Nanobody design against a Blepharisma stoltei autophagy-related protein

An arginine on a loop, just ahead of a strand, marks the middle of this site on an autophagy-related protein from Blepharisma stoltei. Around it lie hydrophobic side chains and a rim of charged ones. The structures and binding effects described here all come from prediction, and none from laboratory measurement.

Target sequence: MMEFKKEMPEFETRRLEANRLLEVHPTKLPIIVEPISSKNNAYGFIQNRFLVPKNYTFHEFIFHLRRRLELDRTDALYVLVSQKHLPALDRNMISVYGEFQDPDGFLYVNYSSEAILG

Starting nanobody: QVQLQESGGGLVQAGGSLRLSCAASGSIFSLNLMGWYRQAPGKEREFVAGISRSGRTNYADSVKGRFTISRDNDTVYLQMNSLKPEDTAVYYCAASRFYFPDPADFGDYWGQGTQVTVSS

The predicted pose of the binder on its target:
Amino acid sequence: MMEFKKEMPEFETRRLEANRLLEVHPTKLPIIVEPISSKNNAYGFIQNRFLVPKNYTFHEFIFHLRRRLELDRTDALYVLVSQKHLPALDRNMISVYGEFQDPDGFLYVNYSSEAILG
Amino acid sequence: QVQLQESGGGLVQAGGSLRLSCAASGSIFSLNLMGWYRQAPGKEREFVAGISRSGRTNYADSVKGRFTISRDNDTVYLQMNSLKPEDTAVYYCAASRFYFPDPADFGDYWGQGTQVTVSS
């Protein structure tokens, strides 16, 4: 379960916050980034709340996520959007957000240092 | 809602110093970015300095070497030394719970502002 949803458990409260962020920052998208599990994440548990420009590519988003996590170029990073999707790196974030946003208006992204294989 | 309360503004002679503070309240989780913007009459609001929760700092070129930003949890400080008349402005505290990839573009919540006036 996402720690962000535990911290803000009411759906309507999350929806209102997402709406406020989109109104105040019309060129940006609200993204919640969490590790898949503290047991399966060598980088530890870090909750990252991003406001990302709509015109970023998914690759640019990942680049900034790596910097936020203080990863060097050889550190593995595996990412899932909406718990199961891996968008193409050249998609822009407004397209990713439009396809995979949660009903509460946030885009949820999970990461792991280990391969995320079914 | 996050509320930001600035203090420490005032009138000072050129070459003097002032220390601004800003305390945040009402947040349900820790603020990520905090910092300062300023706006002189007839000009656009401009970034002055920012500091992340981890302590990483960024400064506008016009204040580097003269201003120092520091932070203790959800309270941010701006030490302003070697003040010049062109530093005269309303200084606004700004904060966000979210990480913004551009560290000079992080204002989500804003204080009311505190006047700094530097006389020659």
């Amino acid at each position: 379960m996402m720690e962000f949803k535990k911290e803000m458990p009411e759906f309507e409260t999350r929806r209102l916050e997402a709406n406020r962020l989109l109104e105040v920052h019309p060129t940006k998208l609200p993204i919640i980034v969490e590790p898949i599990s503290s047991k399966n994440n060598a980088y530890g548990f870090i909750q990252n709340r991003f406001l990302v420009p709509k015109n970023y590519t998914f690759h640019e988003f990942i680049f900034h996520l790596r910097r936020r996590l203080e990863l060097d170029r050889t550190d593995a990073l595996y990412v899932l959007v909406s718990q199961k999707h891996l968008p193409a790196l050249d998609r822009n974030m407004i397209s990713v957000y439009g396809e995979f946003q949660d009903p509460d208006g946030f885009l949820y992204v999970n990461y792991s240092s280990e391969a995320i294989l079914g | 809602q996050v509320q930001l309360q600035e203090s420490g503004g005032g009138l000072v002679q050129a070459g003097g110093s002032l220390r601004l503070s800003c305390a945040a309240s009402g947040s349900i989780f820790s603020l990520n970015l905090m910092g300062w913007y300023r706006q002189a009459p007839g000009k656009e609001r401009e970034f002055v300095a920012g500091i992340s929760r981890s302590g990483r700092t960024n400064y506008a070129d016009s204040v580097k070497g003269r201003f120092t930003i520091s932070r203790d949890n959800d309270t941010v400080y701006l030490q302003m030394n070697s003040l010049k008349p062109e530093d005269t402005a309303v200084y606004y505290c700004a904060a966000s719970r979210f990480y913004f990839p551009d560290p000079a573009d992080f204002g989500d919540y804003w204080g009311q502002g505190t006047q700094v006036t530097v006389s020659s």

Numbering runs sequentially along each chain, without an antibody scheme. That arginine is target Arg49. Every swap is in the nanobody, and the partners it touches belong to the target. Each candidate is built from and compared with the current lead, initially the starting nanobody.

1. In CDR3, Arg97 forms a salt bridge with target Glu17 and bonds to Arg49 through the backbone, while Phe98 rests against Leu21, Arg49, Phe50, Leu51 and Phe106. What follows from Arg97 to Tyr with Phe98 to Arg? Result: The pair is expected to reduce affinity greatly, and the candidate cannot be placed reliably. Putting a charge into a largely hydrophobic pocket is a plausible cause, though the swaps are not separated.

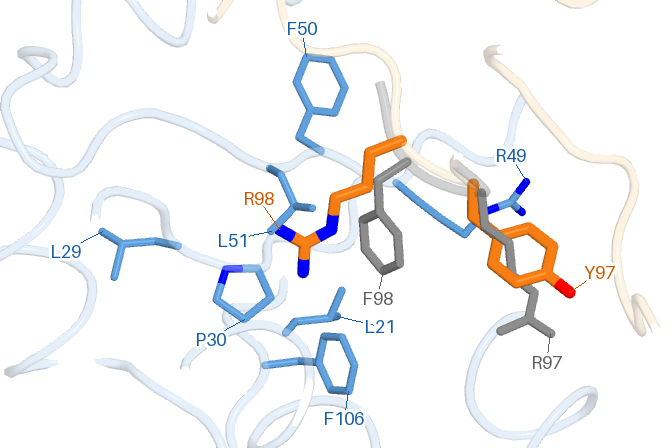
Phe98 to Arg and Arg97 to Tyr, overlaid on the earlier pose near target Leu21, Arg49 and Phe50, with old side chains gray, new ones orange and target residues blue. In every panel, a dashed line is a polar contact in that particular model; the text counts only contacts that most of the models share.

2. Asn32 in CDR1 grazes target Arg68, Phe98 occupies its pocket, and Ala104 in CDR3 has no steady partner. How do Asn32 to Glu, Phe98 to Tyr and Ala104 to Ser fare? Result: They come out ahead in the prediction, giving a new lead. Glu32 forms a salt bridge with Arg68, Tyr98 keeps the ring's packing and adds a hydrogen bond to Glu17, and Ser104 stays free. Either new polar contact could outweigh losses elsewhere, including the bridge from nanobody Arg56 to target Glu70.

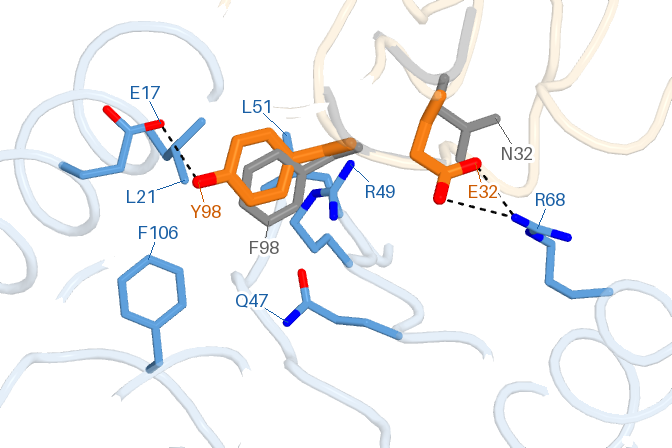
Phe98 to Tyr and Asn32 to Glu, with target Glu17, Leu21, Arg49 and Arg68.

3. Gly107 and Tyr109 in CDR3 only brush target His25 and Arg20, respectively. What about Gly107 to His with Tyr109 to Gln? Result: This combination is expected to hurt. His107 packs against His25, but Gln109 finds no lasting partner, and nanobody Tyr98 loses touch with Phe50 and Phe106. The loop may be shifting in the pocket.

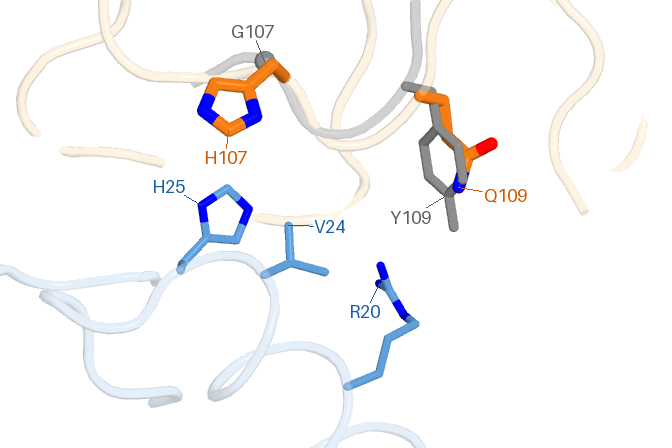
Gly107 to His and Tyr109 to Gln, with target Arg20, Val24 and His25.

4. In the current lead, Arg97 bonds to target Arg49 through the backbone and lies near Arg20, with no bridge to Glu17. What does Arg97 to Ser do? Result: It is expected to enhance affinity and is carried forward. Ser97 keeps the backbone bond, and nanobody Tyr109 now packs against and hydrogen-bonds to Arg20. Removing a positive charge beside that arginine probably relieves repulsion.

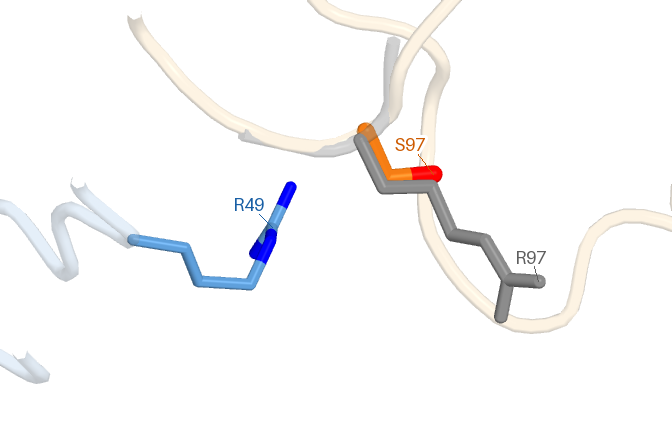
Arg97 to Ser, with target Arg49.

5. Tyr98 bonds to target Glu17 from the pocket, Phe100 lies against His25, Lys28 and Leu51, and Gly107 skims Val24 and His25. How do Tyr98 to Asn, Phe100 to Val and Gly107 to Thr compare? Result: They come out far behind in the prediction, with no dependable binding arrangement. Losing both aromatic rings probably removes too much hydrophobic packing.

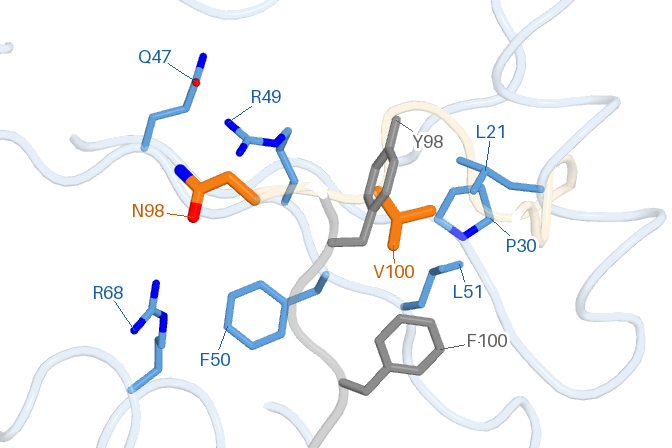
Tyr98 to Asn and Phe100 to Val, overlaid on the earlier pose near target Leu21, Phe50 and Leu51.

6. Ser30 in CDR1 has a backbone bond to target Arg49, and Tyr98 fills the pocket. Tyr99 pairs its backbone with Arg49 and Leu51, like an added strand, and leans on Phe50 and Arg68. What happens with Ser30 to Asp, Tyr98 to Ala and Tyr99 to Arg? Result: The set is computed to be highly unfavorable, and its placement is uncertain. Alanine would leave the pocket mostly empty, while arginine could repel Arg68.

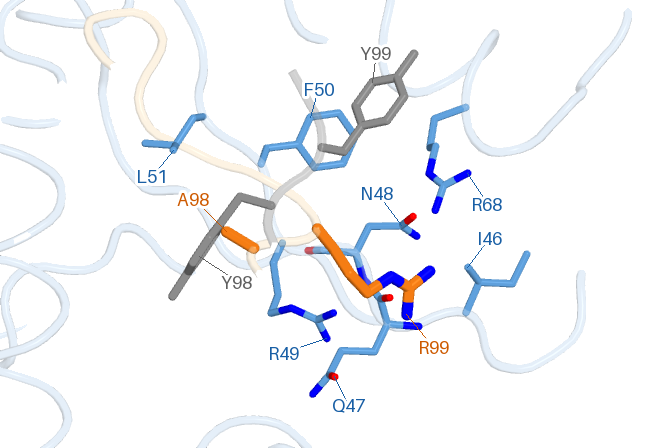
Tyr99 to Arg and Tyr98 to Ala, overlaid on the earlier pose near target Arg49, Phe50, Leu51 and Arg68.

7. Arg56 in CDR2 is modelled here bridging to target Glu70, and Pro101 in CDR3 nestles against Val52, Pro53, Tyr56 and His64. What is the effect of Arg56 to Lys with Pro101 to Lys? Result: Affinity is expected to fall sharply. Lys56 gives up the bridge and just grazes Arg67, while Lys101 retains only His64. A flexible, charged chain seems a poor substitute for compact proline, although the lost bridge may also matter.

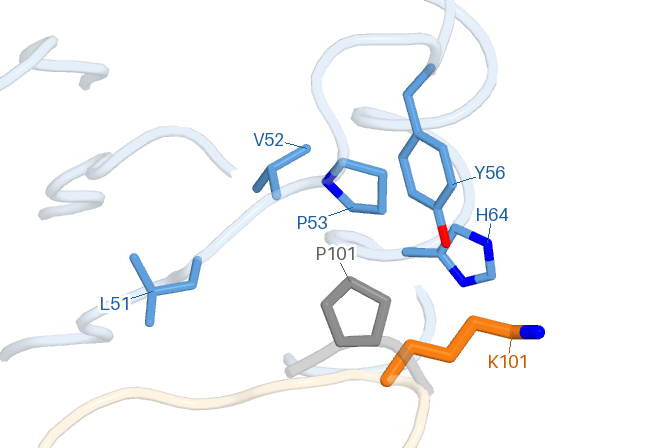
Pro101 to Lys, with target Val52, Pro53, Tyr56 and His64.

8. Tyr99 pairs with the target strand, Pro101 sits by target Pro53 and Tyr56, and Asp108 in CDR3 bridges to Arg20 and bonds to His25. How do Tyr99 to Phe, Pro101 to Val and Asp108 to Glu fare? Result: Together they are expected to hurt badly. Phe99 preserves the pairing, but Val101 leaves Pro53 and Tyr56 for Phe50 and the Leu51 backbone. Glu108 loses Arg20 and hardly reaches His25. Even conservative swaps can apparently disturb this loop's fit.

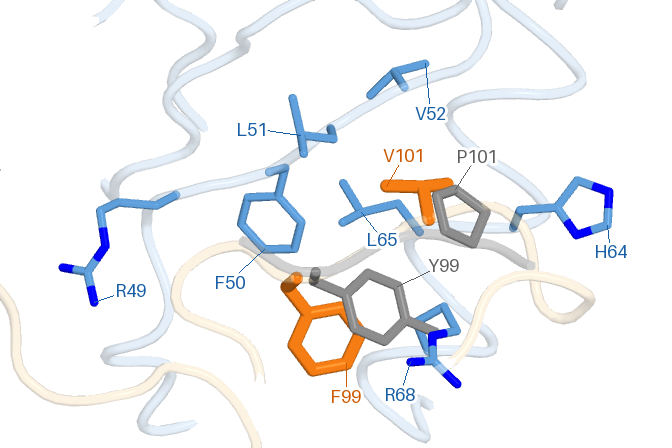
Pro101 to Val and Tyr99 to Phe, with target Phe50, Leu51, Val52 and His64.

9. Asp105 in CDR3 forms a salt bridge with target Lys28. What does Asp105 to Phe do? Result: This swap alone is expected to reduce affinity greatly. Phe105 makes no steady contact, which suggests that the charge pair matters and that a ring has nothing to offer in its place.

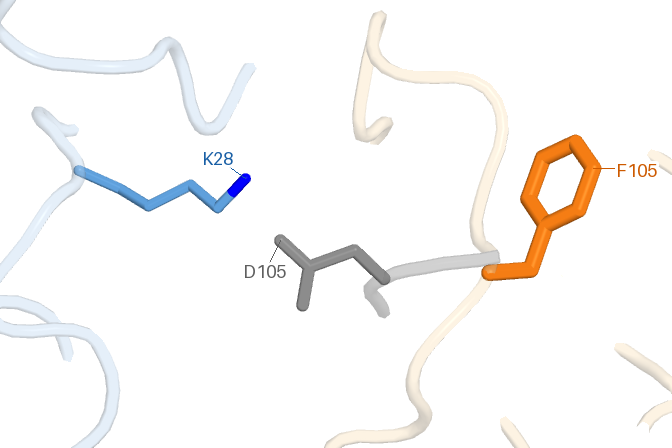
Asp105 to Phe, with target Lys28.

10. Neither Leu33 in CDR1 nor Asn58 in CDR2 consistently touches the target. What comes of Leu33 to Ile with Asn58 to His? Result: The pair is computed to be favorable and joins the lead. Neither new residue touches the target steadily, so direct contacts do not explain the gain. Nanobody Arg53 no longer sits near the like-charged target Arg49, hinting at an indirect effect.

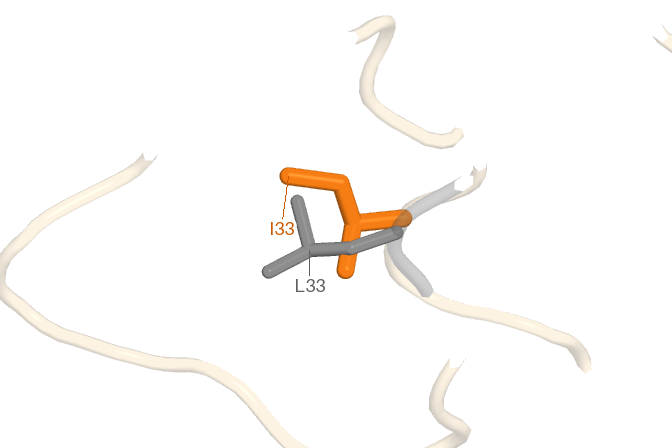
Leu33 to Ile, with no target residue near enough to draw.

11. Tyr98 hydrogen-bonds to target Glu17 and rests on Leu21, Arg49 and Leu51. How does Tyr98 to His compare? Result: It comes out far behind in the prediction. His98 keeps those packing partners but loses the bond to Glu17. Its smaller, more polar ring probably fills the pocket less well.

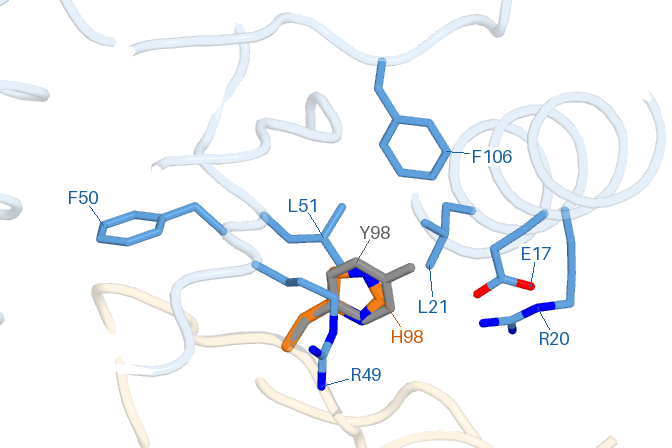
Tyr98 to His, with target Glu17, Leu21, Arg49 and Leu51.

12. Glu32 pairs with target Arg68, and Asp108 with Arg20 and His25. What follows from Glu32 to Thr with Asp108 to Leu? Result: A large reduction in affinity is expected. Thr32 touches Gln47, and Leu108 lies against Arg20, Leu21 and Val24. The added packing seems unable to repay the lost salt bridges.

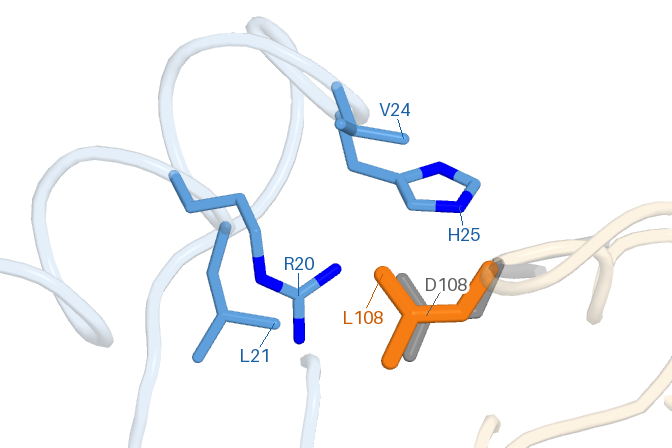
Asp108 to Leu, with target Arg20, Leu21, Val24 and His25.

13. Phe29 in CDR1 covers target Phe4, Glu7, Met8 and Arg49, and Ser30 has its backbone bond to Arg49. What about Phe29 to Leu with Ser30 to Tyr? Result: The prediction is essentially level, and the current lead stays. Leu29 reaches the same partners, and Tyr30 keeps the bond. This patch appears not to require an aromatic ring.

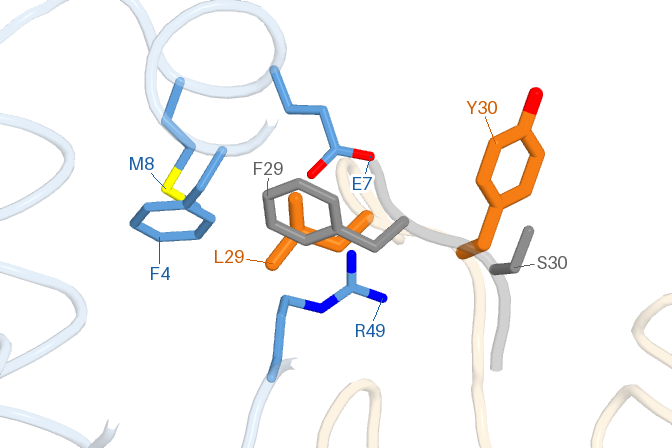
Phe29 to Leu and Ser30 to Tyr, with target Phe4, Glu7, Met8 and Arg49.

14. Phe29 lies on the patch around target Met8, Tyr98 bonds to Glu17 from the pocket, and Tyr109 holds Arg20. How do Phe29 to Val, Tyr98 to Asn and Tyr109 to Leu fare? Result: They are computed to be strongly unfavorable, leaving no trustworthy model of the complex. Small, polar Asn98 is a likely contributor, though all three swaps remove a ring.

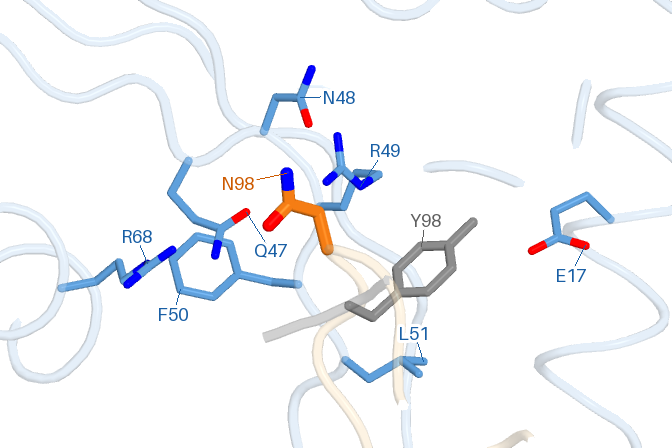
Tyr98 to Asn, overlaid on the earlier pose near target Glu17, Arg49, Phe50 and Leu51.

15. Asp108 bridges to target Arg20 and both packs against and bonds to His25. What does Asp108 to Thr do? Result: It is expected to hurt. Thr108 keeps the hydrogen bond to His25 but loses the packing and the bridge. With glutamate and leucine also missing that bridge in earlier candidates, the position seems to suit a short acid.

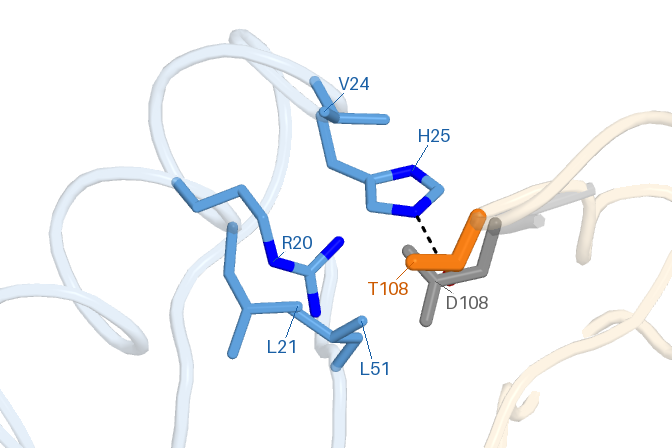
Asp108 to Thr, with target Arg20, Val24 and His25.

16. Tyr98 sits among target Leu21, Arg49 and Leu51, bonded to Glu17. How does Tyr98 to Leu compare? Result: Affinity is expected to drop steeply. Leu98 keeps the packing partners but cannot bond to Glu17. Since the starting phenylalanine also lacks that bond yet gives a modelled complex, the loss of a broad, flat ring may matter too.

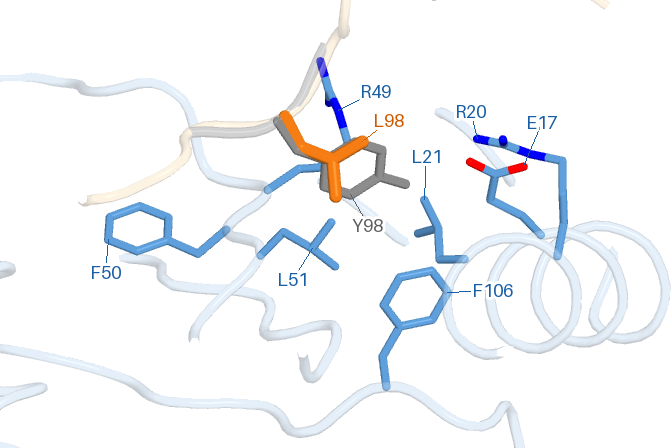
Tyr98 to Leu, with target Glu17, Leu21, Arg49 and Leu51.

17. Ser97 touches the target through a backbone bond to Arg49. What is the effect of Ser97 to Glu? Result: It is computed to be about neutral and is not kept. Glu97 retains the bond while sitting near the like-charged Glu17. Nearby Arg20 may offset that repulsion, which would explain why an acid is tolerated where arginine fares less well.

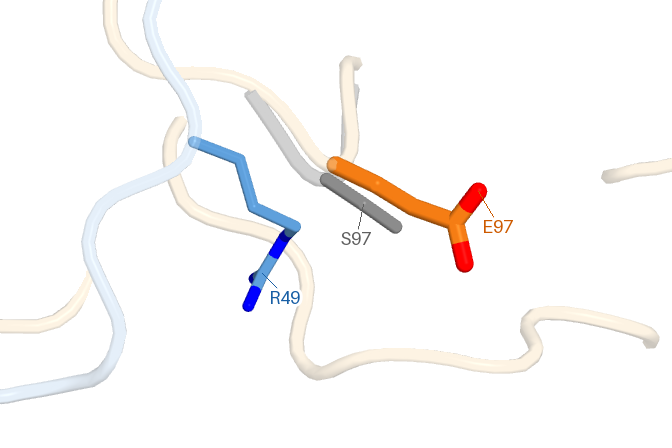
Ser97 to Glu, with target Arg49.

18. Phe29 rests on target Phe4, Glu7, Met8 and Arg49. What does Phe29 to Ile do? Result: Little change in affinity is expected, so the current lead stands. Ile29 loses Phe4 but keeps the others, again suggesting that a sizeable hydrophobic side chain suffices.

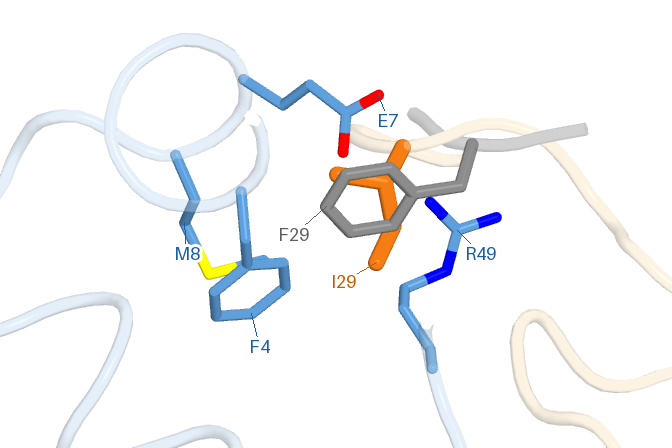
Phe29 to Ile, with target Phe4, Glu7, Met8 and Arg49.

19. Phe29 covers target Met8, Tyr98 fills the pocket by Leu21, and Phe100 meets His25, Lys28 and Leu51. What happens with Phe29 to Leu, Tyr98 to Lys and Phe100 to Lys? Result: The candidate comes out far behind in the prediction, without a credible docked arrangement. Leu29 is tolerated in candidate 13, so suspicion falls on the lysines, which bring positive charge to hydrophobic surfaces edged by Arg49 and Lys28.

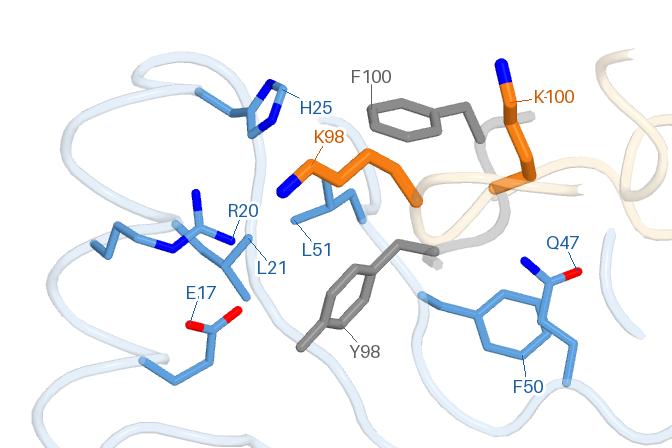
Tyr98 to Lys and Phe100 to Lys, overlaid on the earlier pose near target Glu17, Leu21, His25 and Leu51.

The best design overall is candidate 10, which carries Asn32 to Glu, Leu33 to Ile, Asn58 to His, Arg97 to Ser, Phe98 to Tyr and Ala104 to Ser. It comes out far ahead of the start in the prediction, with a confidently modelled interface.

Final nanobody: QVQLQESGGGLVQAGGSLRLSCAASGSIFSLEIMGWYRQAPGKEREFVAGISRSGRTHYADSVKGRFTISRDNDTVYLQMNSLKPEDTAVYYCAASSYYFPDPSDFGDYWGQGTQVTVSS

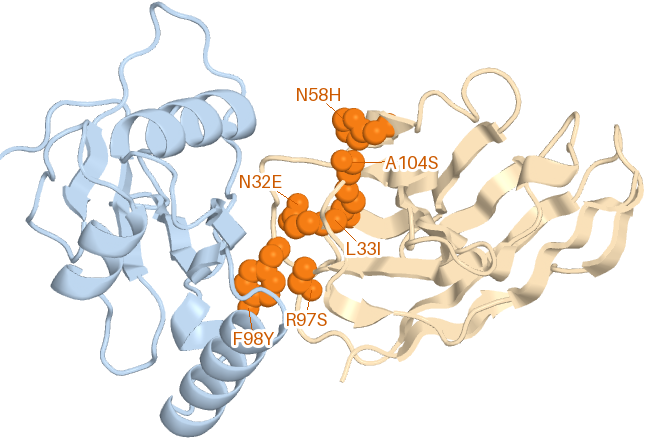
The final complex, with the target pale blue, the nanobody pale orange and side chains that differ from the start as orange spheres.

The predictions favor an interface carried by CDR3. Nanobody position 98 wants a large aromatic ring, with tyrosine lying against target Leu21, Arg49 and Leu51 and reaching Glu17. Tyr99 pairs with the target backbone, while Phe100 and Pro101 cover neighboring surfaces, though these three are changed only alongside other swaps. Around this core, acids suit the target's positive rim: Asp105 for Lys28, Asp108 for Arg20 and His25, and probably Glu32 for Arg68. Tyr109 adds support at Arg20.

Position 29 accepts phenylalanine, leucine or isoleucine, and position 97 takes serine or glutamate. The predictions argue against positive charge at positions 97 to 101, smaller side chains at 98, and trading the rim's salt bridges for hydrophobic bulk.